Fitting a nanobody to a putative pterin-4-alpha-carbinolamine dehydratase

A surface that mixes nonpolar side chains with charges and exposed backbone poses a chemical problem: a binder must cover the nonpolar parts without stripping water from polar groups and leaving them unpaired. The site considered here was such a surface, formed from helix, loop and strand on a putative pterin-4-alpha-carbinolamine dehydratase from Gammaproteobacteria.

Target sequence: MTELAQMKCEACQADAPKVTDAELAELIRMIPDWGVEVRDGIMQLERVYKFKNFKLAMEFTNKLADLAEEEFHHPGILTEWGKVTVTWWSHSIKGLHRNDFIMAAKTDQLLD

Starting nanobody: QVQLQESGGGLVQAGGSLRLSCTTSGFTSSIGFISWFRQAPGEEREFVGRILSGDGSTRYADSVKGRFTISRDNAKNTFYLQMNSLKTEDTAVYYCAALDVALAEYYWGQGTQVTVSS

Predicted structure:
């Protein structure tokens, strides 16, 4: 259980700064299975979760949807047979906020 | 002028070892991390591992964990991928890439071929 997974998301104002180089380095260590993608100039956290079949992938997807509603912060989710691809980023700032790392850590805990 | 150049690829027998180098130049802002990727013919590019520029922490894909090690020289402009216990499935073009967080950009090398024969 990572320290991030215990934290609550904070309000993210439209002018909040994106994470810095130093913040990224610190936060990504706490979610080591996540990568960083850049799409259209927007940094995103991404992880692919693998499952034995589509049923298990959908069960994970539904747990993630519930988490997103509880925290009122929502990810990209692509569910396929045997895998779920999850992306976190903050639309209001078009990039990464500390909340995205918190949600990534909480997403990992859904595997338990 | 931002450049990454891989070197050290070649032909090696299964069970052998090889060390790849990634030389970086032209960066004016700090690099967040350096990553190694590989791509076999007809396959998607696959993450191999990364090293954080700040504290040197590493992360490896499960397929290479325990066999591959990423390190950095004292001058901090050359990064290495030490590959041990090589298998034929490790055959690929290996790329290094650097993430510039401030610009939200990845910079990629040209790649170096590693071929593992049985």
């Amino acid at each position: 259980m990572t320290e991030l997974a215990q934290m609550k998301c904070e309000a993210c104002q439209a002018d909040a700064p994106k994470v810095t180089d130093a913040e990224l380095a610190e936060l990504i260590r706490m979610i080591p299975d996540w990568g960083v993608e850049v799409r259209d100039g927007i940094m995103q956290l991404e992880r692919v979760y693998k499952f034995k079949n589509f049923k298990l992938a959908m069960e994970f997807t539904n747990k993630l949807a519930d988490l997103a509603e509880e925290e009122f912060h929502h990810p990209g989710i692509l569910t396929e047979w045997g895998k779920v691809t999850v992306t976190w980023w903050s639309h209001s700032i078009k990039g990464l906020h500390r909340n995205d790392f918190i949600m990534a850590a909480k997403t990992d805990q859904l595997l338990d | 002028q931002v450049q990454l150049q891989e070197s050290g690829g070649g032909l090696v027998q299964a069970g052998g070892s090889l060390r790849l180098s990634c030389t970086t130049s032209g960066f004016t802002s700090s690099i967040g991390f350096i990553s190694w990727f590989r791509q076999a013919p007809g396959e998607e590019r696959e993450f191999v591992g990364r090293i954080l520029s700040g504290d040197g922490s590493t992360r490896y894909a499960d397929s290479v964990k325990g066999r591959f090690t990423i390190s950095r020289d004292n001058a901090k402009n050359t990064f290495y991928l030490q590959m041990n216990s090589l298998k034929t499935e490790d055959t690929a073009v290996y790329y290094c890439a650097a993430l510039d967080v401030a610009l939200a950009e990845y910079y990629w090398g040209q790649g170096t071929q590693v071929t593992v024969s049985s």

All structures and outcomes below were computed predictions, and none was tested by experiment. Residues are numbered sequentially along each chain, not by an antibody convention, and belong to the nanobody unless marked as the target's. Each mutant was made from the template, meaning the best design up to that point.

1. F33L+V101L changed Phe33 in CDR1, which lay against target Val36, and Val101 in CDR3, which touched target Asp21, Leu24 and Met43. The prediction flagged a possible loss of affinity, and the starting design remained the template. The mutant could not be placed reliably on the target, so its contacts offered no explanation.

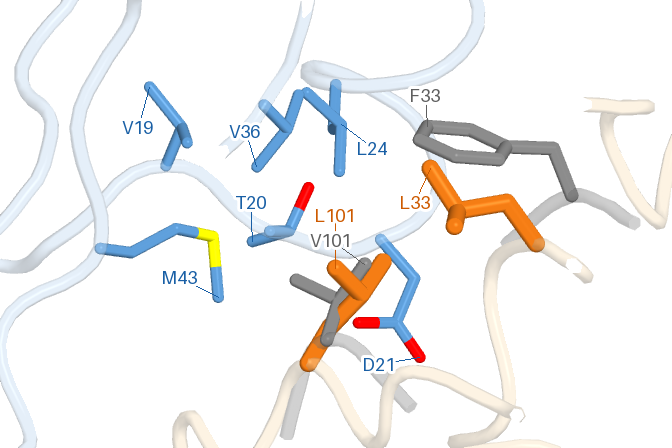
F33L and V101L near target Asp21, Leu24, Val36 and Met43, with old side chains gray, new ones orange and target residues blue. The close-ups each come from a single predicted structure, whose polar contacts are dashed; the description keeps to bonds found in a majority of the models.

2. R50W+V101W replaced the same valine and Arg50 in CDR2, which hydrogen-bonded to the backbone of target Trp34. Predicted affinity was reduced, and the template was kept. No dependable binding geometry emerged; the tryptophans may have been too bulky, but neither could be blamed alone.

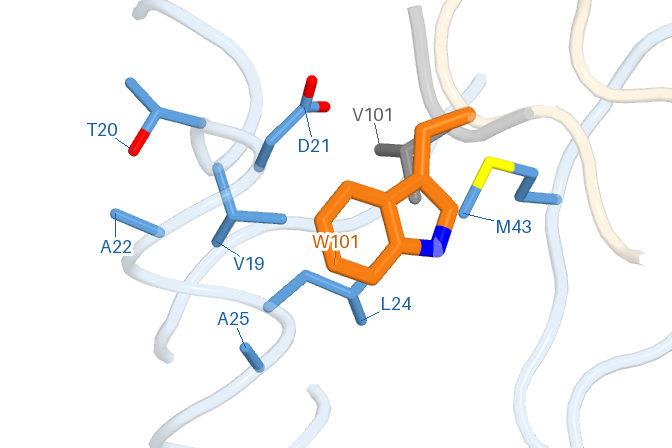
V101W beside target Thr20, Asp21, Leu24 and Met43.

3. G54I+S57F altered CDR2, where Gly54 had no consistent contact and Ser57 only grazed target Arg29. Relative to the template, the pair greatly strengthened the predicted association, and this mutant became the template. Ile54 rested on target Ala22 and Phe57 on target Arg29, a contact that Leu52 gave up. The larger side chains probably covered more of the helix, with the aromatic ring suiting arginine's long chain and flat charged tip.

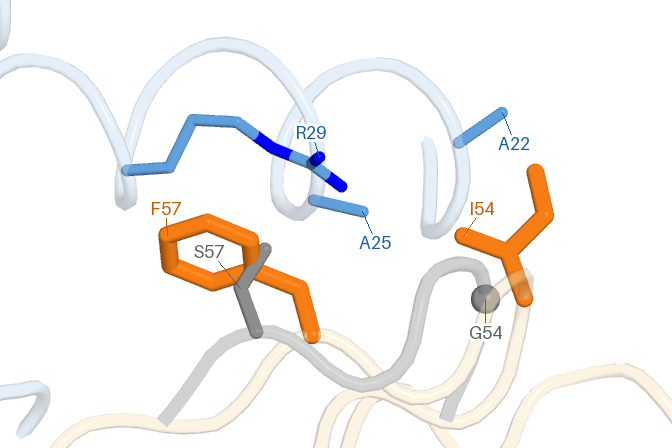
G54I and S57F beside target Ala22, Ala25 and Arg29.

4. G32A+F33I+D100V changed Gly32, which brushed target Asp21; Phe33, now against target Leu24 and Val36; and Asp100, which had no regular partner. The set was a predicted gain for binding and was carried forward. Ala32 lightly touched target Asp21 and Leu24, Ile33 kept only target Leu24, and Val100 remained unengaged. Ser30 gained a hydrogen bond to target Asp21 and framework Glu44 a salt bridge to target Lys83, while Tyr106 lost its bond to the backbone of target Val36. The benefit may have come from a subtle reseating of the nanobody.

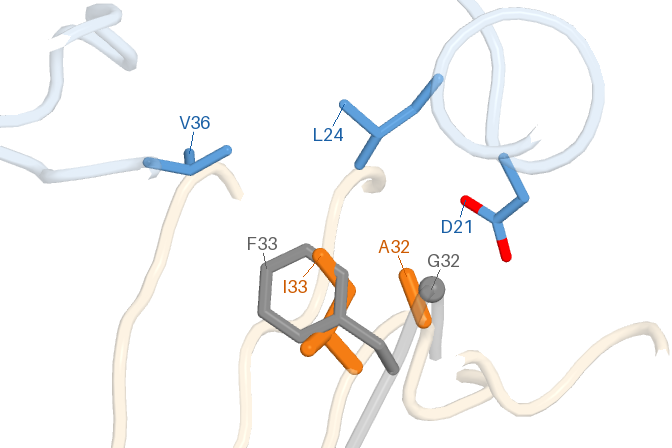
G32A and F33I with target Asp21, Leu24 and Val36.

5. L52F+L99W+A104Y enlarged Leu52, which touched target Ala25 and Ile28, and two CDR3 residues: Leu99, on target Val36 and Met43, and Ala104, on target Met43. The computed effect on binding was strongly unfavorable, and the template stood. No trustworthy complex was obtained, perhaps because the rings crowded spaces already filled.

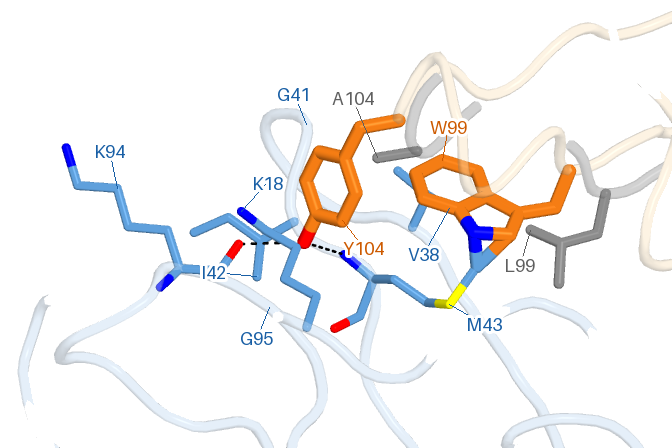
L99W and A104Y near target Lys18, Val38 and Met43.

6. A32V+F57G changed Ala32, at the fringe of target Asp21 and Leu24, and Phe57, which covered target Arg29. Predicted binding was much weaker, and the mutant was set aside. Val32 packed against target Asp21, Leu24 and Ala25, but Gly57 made no lasting contact. Despite gains elsewhere, Glu44 lost its salt bridge and Arg50 its bonds to the backbone of target Pro32 and Trp34. Removing the ring may have loosened CDR2, although Val32 could also have shifted the fit.

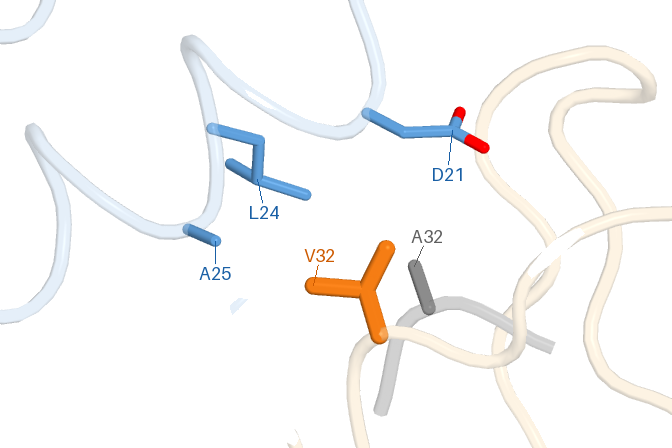
A32V beside target Asp21, Leu24 and Ala25.

7. G56D+Y106Q replaced Gly56 in CDR2, which had no stable contact, and Tyr106 in CDR3, which leaned on target Val38. The prediction flagged a possible gain in affinity, and both mutations entered the template. Asp56 found no partner, Gln106 still met target Val38, and framework Arg45 formed a salt bridge with target Glu37. That bridge may explain the gain, but neither mutation could be credited separately.

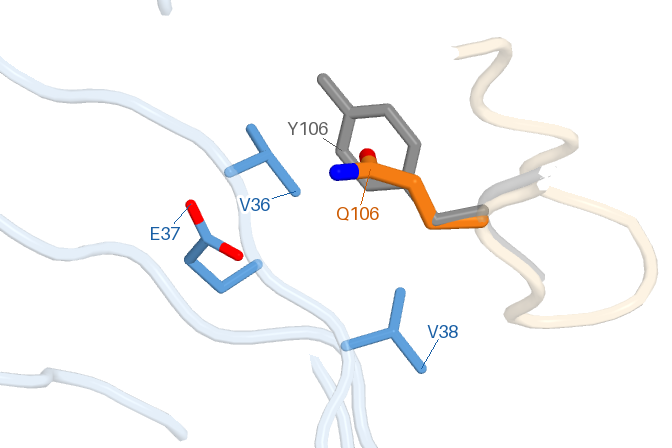
Y106Q beside target Val36, Glu37 and Val38.

8. L99W+A104V changed Leu99, against target Val36 and Met43, and Ala104, against the same methionine. Modelled affinity was sharply reduced, so the template was retained. The mutant had no well-defined placement. It shared L99W with mutant 5, which cast suspicion on the bulky tryptophan.

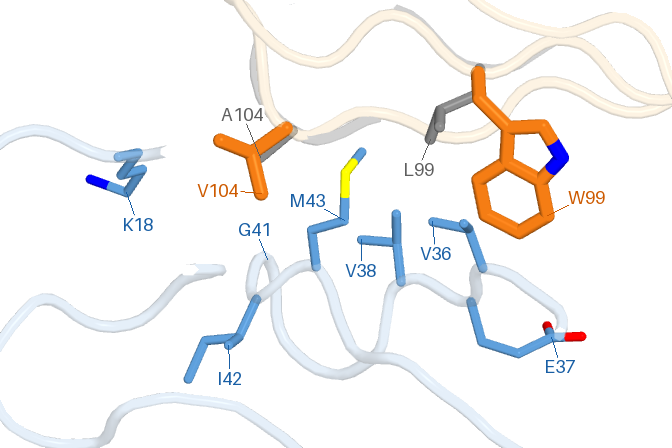
L99W and A104V with target Val36, Val38 and Met43.

9. R50T+V101L replaced Arg50, bonded to the backbone of target Pro32 and Trp34, and Val101, which touched target Thr20, Asp21 and Met43. Relative to the template, the pair greatly weakened the predicted association and was dropped. Leu101 additionally reached target Val19 and Leu24, but Thr50 held no contact. Arg59 traded its salt bridge with target Asp33 for a bond to the backbone of target Trp34, and Ala104 left target Met43. Threonine was probably too short to do arginine's work, and broader packing did not compensate.

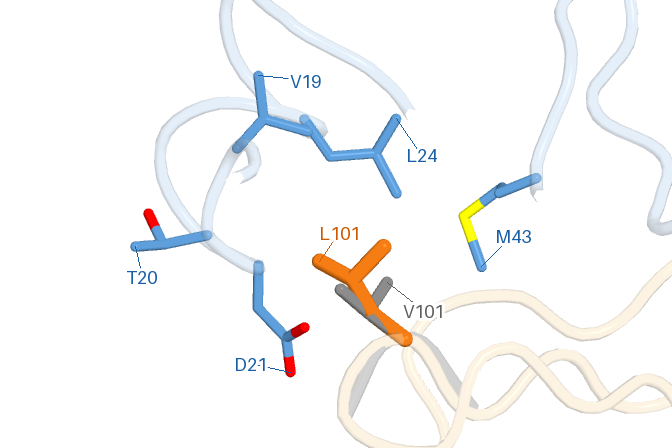
V101L among target Val19, Thr20, Asp21, Leu24 and Met43.

10. F57M+L99F+E105D altered Phe57 on target Arg29, Leu99 on target Val36 and Met43, and Glu105, which skimmed target Val38. The combination was a large predicted loss for binding, leaving the template in place. With the complex poorly defined, contacts could not reveal the cause.

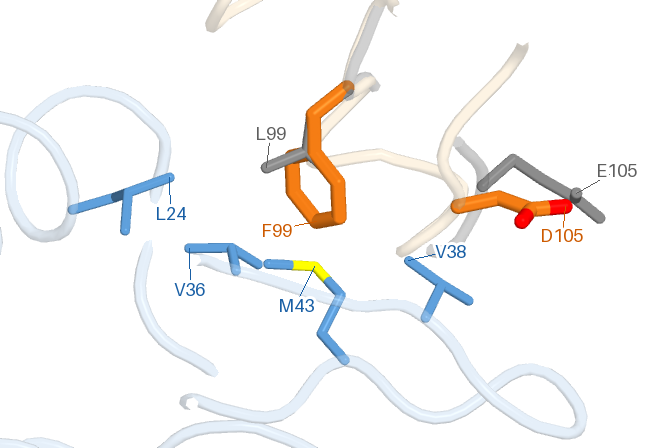
L99F and E105D, overlaid on the template's pose, near target Val36, Val38 and Met43.

11. S30N+A104V changed Ser30 in CDR1, hydrogen-bonded to target Asp21, and Ala104, resting on target Met43. The computed effect on binding was roughly neutral, and the template stayed. Both new residues preserved those interactions, although Gln106 slipped off target Val38. Valine thus seemed tolerable at 104, further implicating L99W in mutant 8.

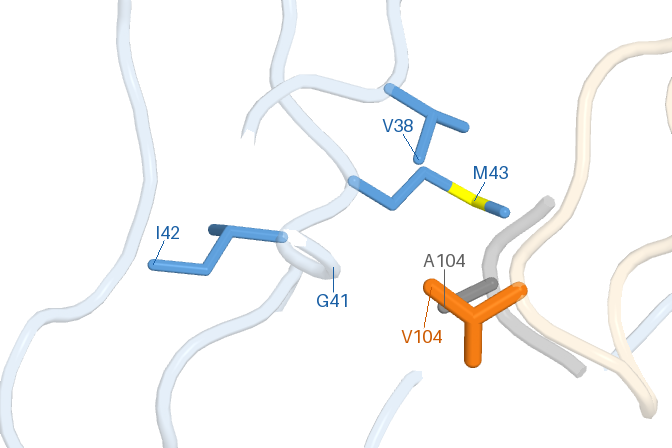
A104V near target Val38, Gly41 and Met43.

12. A32Y+R50W replaced Ala32, lightly touching target Asp21 and Leu24, and Arg50, the partner of the target backbone at Pro32 and Trp34. Predicted binding was far weaker, and neither mutation was kept. Tyr32 had no consistent contact, while Trp50 lay on target Ile28 and bonded to the backbone of target Trp34. New packing appeared nearby, but the Ser30 hydrogen bond, the Glu44 salt bridge and Ile33's contact with target Leu24 disappeared. The added bulk may have displaced the nanobody.

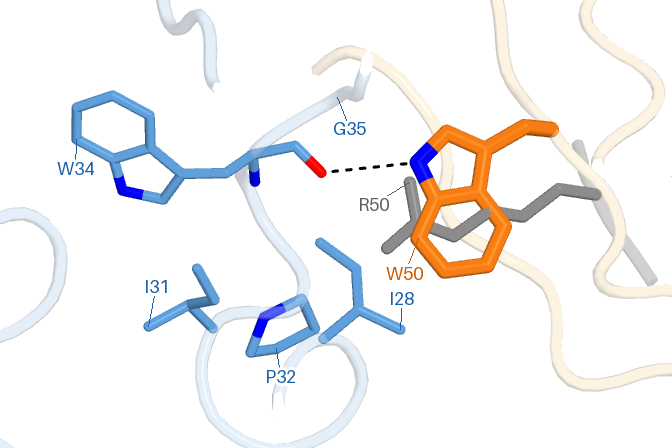
R50W beside target Ile28, Pro32 and Trp34.

13. S30R+R50A+D55Y changed Ser30, bonded to target Asp21; Arg50, bonded to the target backbone; and Asp55, salt-bridged to target Arg29. The prediction flagged a possible large loss of affinity, and the template held. No reliable arrangement was found, plausibly because several polar attachments were disturbed together.

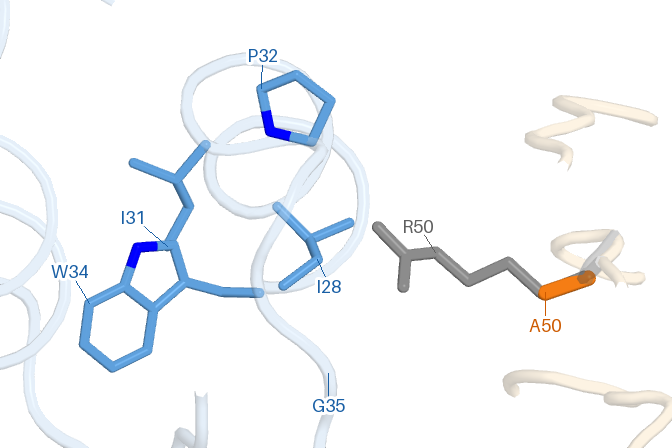
R50A, overlaid on the template's pose, near target Ile28, Pro32 and Trp34.

14. L99I+V101T+A104M varied the CDR3 residues around target Met43, of which Leu99 also touched target Val36, and Val101 target Thr20 and Asp21. Predicted affinity was reduced, and the template was unchanged. Ile99 preserved leucine's contacts, Met104 touched target Lys18 and Met43, and Gln106 bonded to the backbone of target Val38. Thr101 exchanged valine's packing for a hydrogen bond to target Asp21, possibly a poor trade because water competes for such bonds.

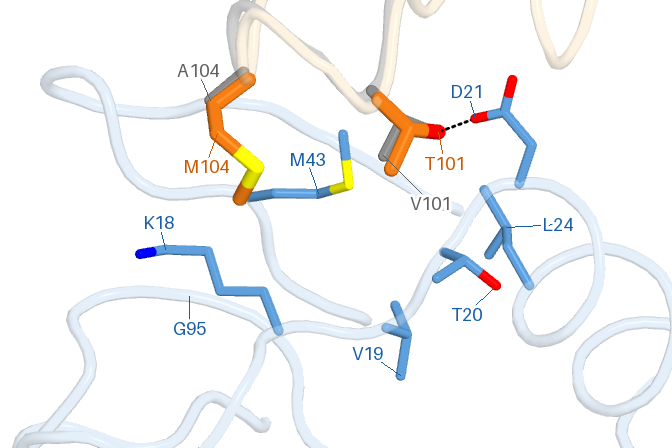
V101T and A104M with target Lys18, Asp21 and Met43.

15. F57W+L99R replaced Phe57, against target Arg29, and Leu99, against target Val36 and Met43. Relative to the template, the pair greatly weakened the modelled association and was discarded. Trp57 stayed on target Arg29. Arg99 touched target Val36, bonded to its backbone and formed a salt bridge with target Glu37, but neither it nor Ala104 packed against target Met43. The new polar interactions apparently did not repay the lost nonpolar contact.

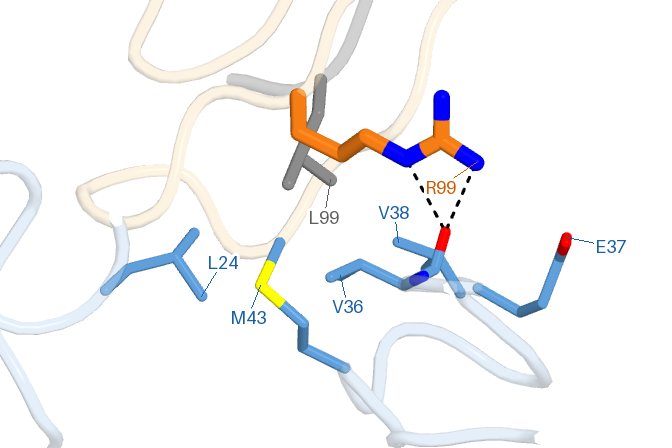
L99R beside target Val36, Glu37 and Met43.

16. L52Y+F57W enlarged Leu52, on target Ala25 and Ile28, and Phe57, on target Arg29. The pair was a predicted loss for binding and was not adopted. Tyr52 kept only target Ile28, while Trp57 spread across target Ile28, Arg29 and Pro32. Nearby packing shifted, Arg45 lost its salt bridge, and Arg50 lost its bond to target Pro32. The larger rings may have won surface at the expense of polar alignment.

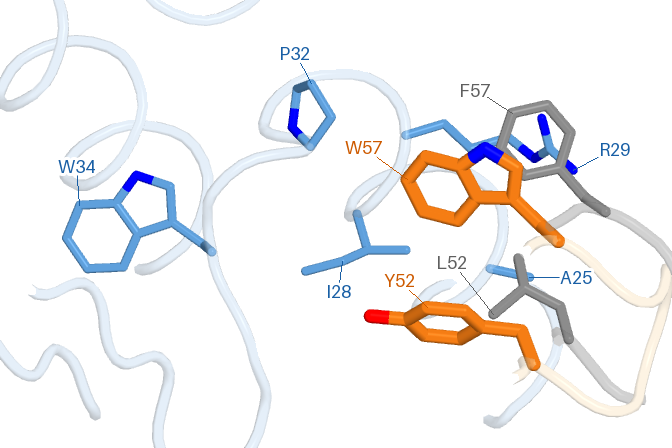
L52Y and F57W with target Ala25, Ile28, Arg29 and Pro32.

17. I54S+F57G shrank Ile54, which touched target Ala22, and Phe57, which covered target Arg29. The computed effect on binding was strongly unfavorable, and the template remained. Ser54 hydrogen-bonded to target Arg29, Gly57 was disengaged, and the Arg45 salt bridge vanished. Arg50 lost its backbone bonds, as in mutant 6, which also carried F57G, suggesting that Phe57 helped hold CDR2 in position.

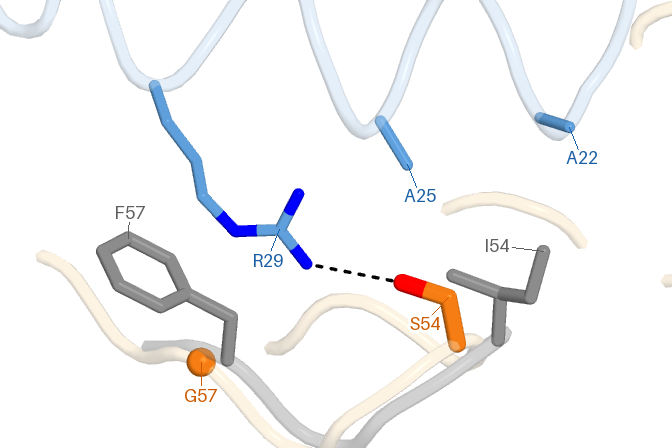
I54S and F57G beside target Ala22, Ala25 and Arg29.

18. A32L+L99Y changed Ala32, just reaching target Asp21 and Leu24, and Leu99, seated on target Val36 and Met43. Predicted binding was much weaker, and the template was kept. As with every mutant bearing an aromatic residue at 99, the placement was uncertain, suggesting limited room there, although Leu32 may have contributed.

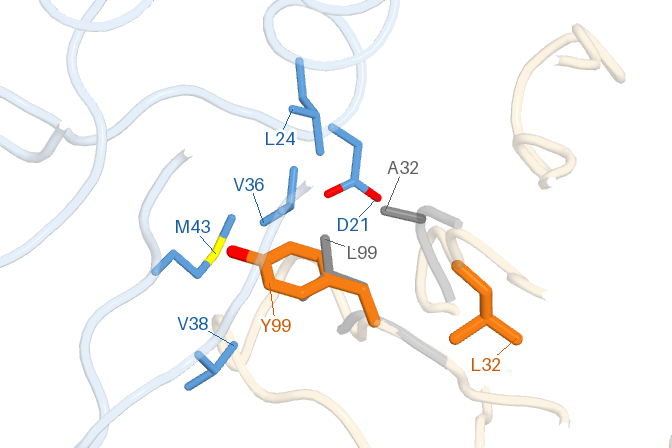
A32L and L99Y, overlaid on the template's pose, near target Asp21, Leu24, Val36 and Met43.

The best design was mutant 7, which carried G32A+F33I+G54I+G56D+S57F+D100V+Y106Q. It was predicted to bind far better than the starting nanobody, with a confidently modelled interface.

Final sequence: QVQLQESGGGLVQAGGSLRLSCTTSGFTSSIAIISWFRQAPGEEREFVGRILSIDDFTRYADSVKGRFTISRDNAKNTFYLQMNSLKTEDTAVYYCAALVVALAEQYWGQGTQVTVSS

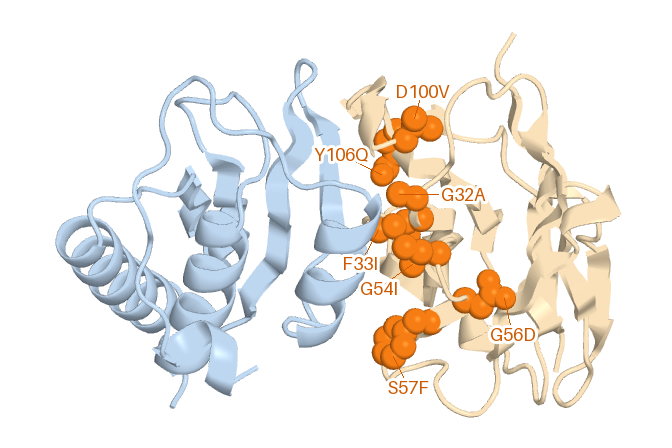
The final complex, with the target pale blue, the nanobody pale orange and side chains that differ from the start as orange spheres.

Against this target, the predictions favored nonpolar cover for the helix: Ile54 on target Ala22, Phe57 on target Arg29, Leu52 on target Ala25 and Ile28, and Ile33 on target Leu24. Around target Met43 they favored modest aliphatic side chains, namely Leu99, Val101 and Ala104, with valine apparently tolerated at 104 and Gln106 resting nearby on target Val38.

The favored design also matched the site's polar groups. Arg50 supplied long-reaching hydrogen-bond donors to the backbone of target Pro32 and Trp34, and Ser30 bonded to target Asp21. Opposite charges paired Asp55 with target Arg29, Arg59 with target Asp33, Glu44 with target Lys83, and Arg45 with target Glu37.

The predictions disfavored mutants that replaced Arg50, reduced Phe57 to glycine, enlarged Ala32 or Val101, put a ring at 52, or put a ring or arginine at 99. Because mutations always came in groups, these preferences are inferences from recurring patterns. Extra contacts were no guarantee of better predicted binding, particularly when they came at the cost of the Arg50 backbone bonds or the nonpolar cover on target Met43.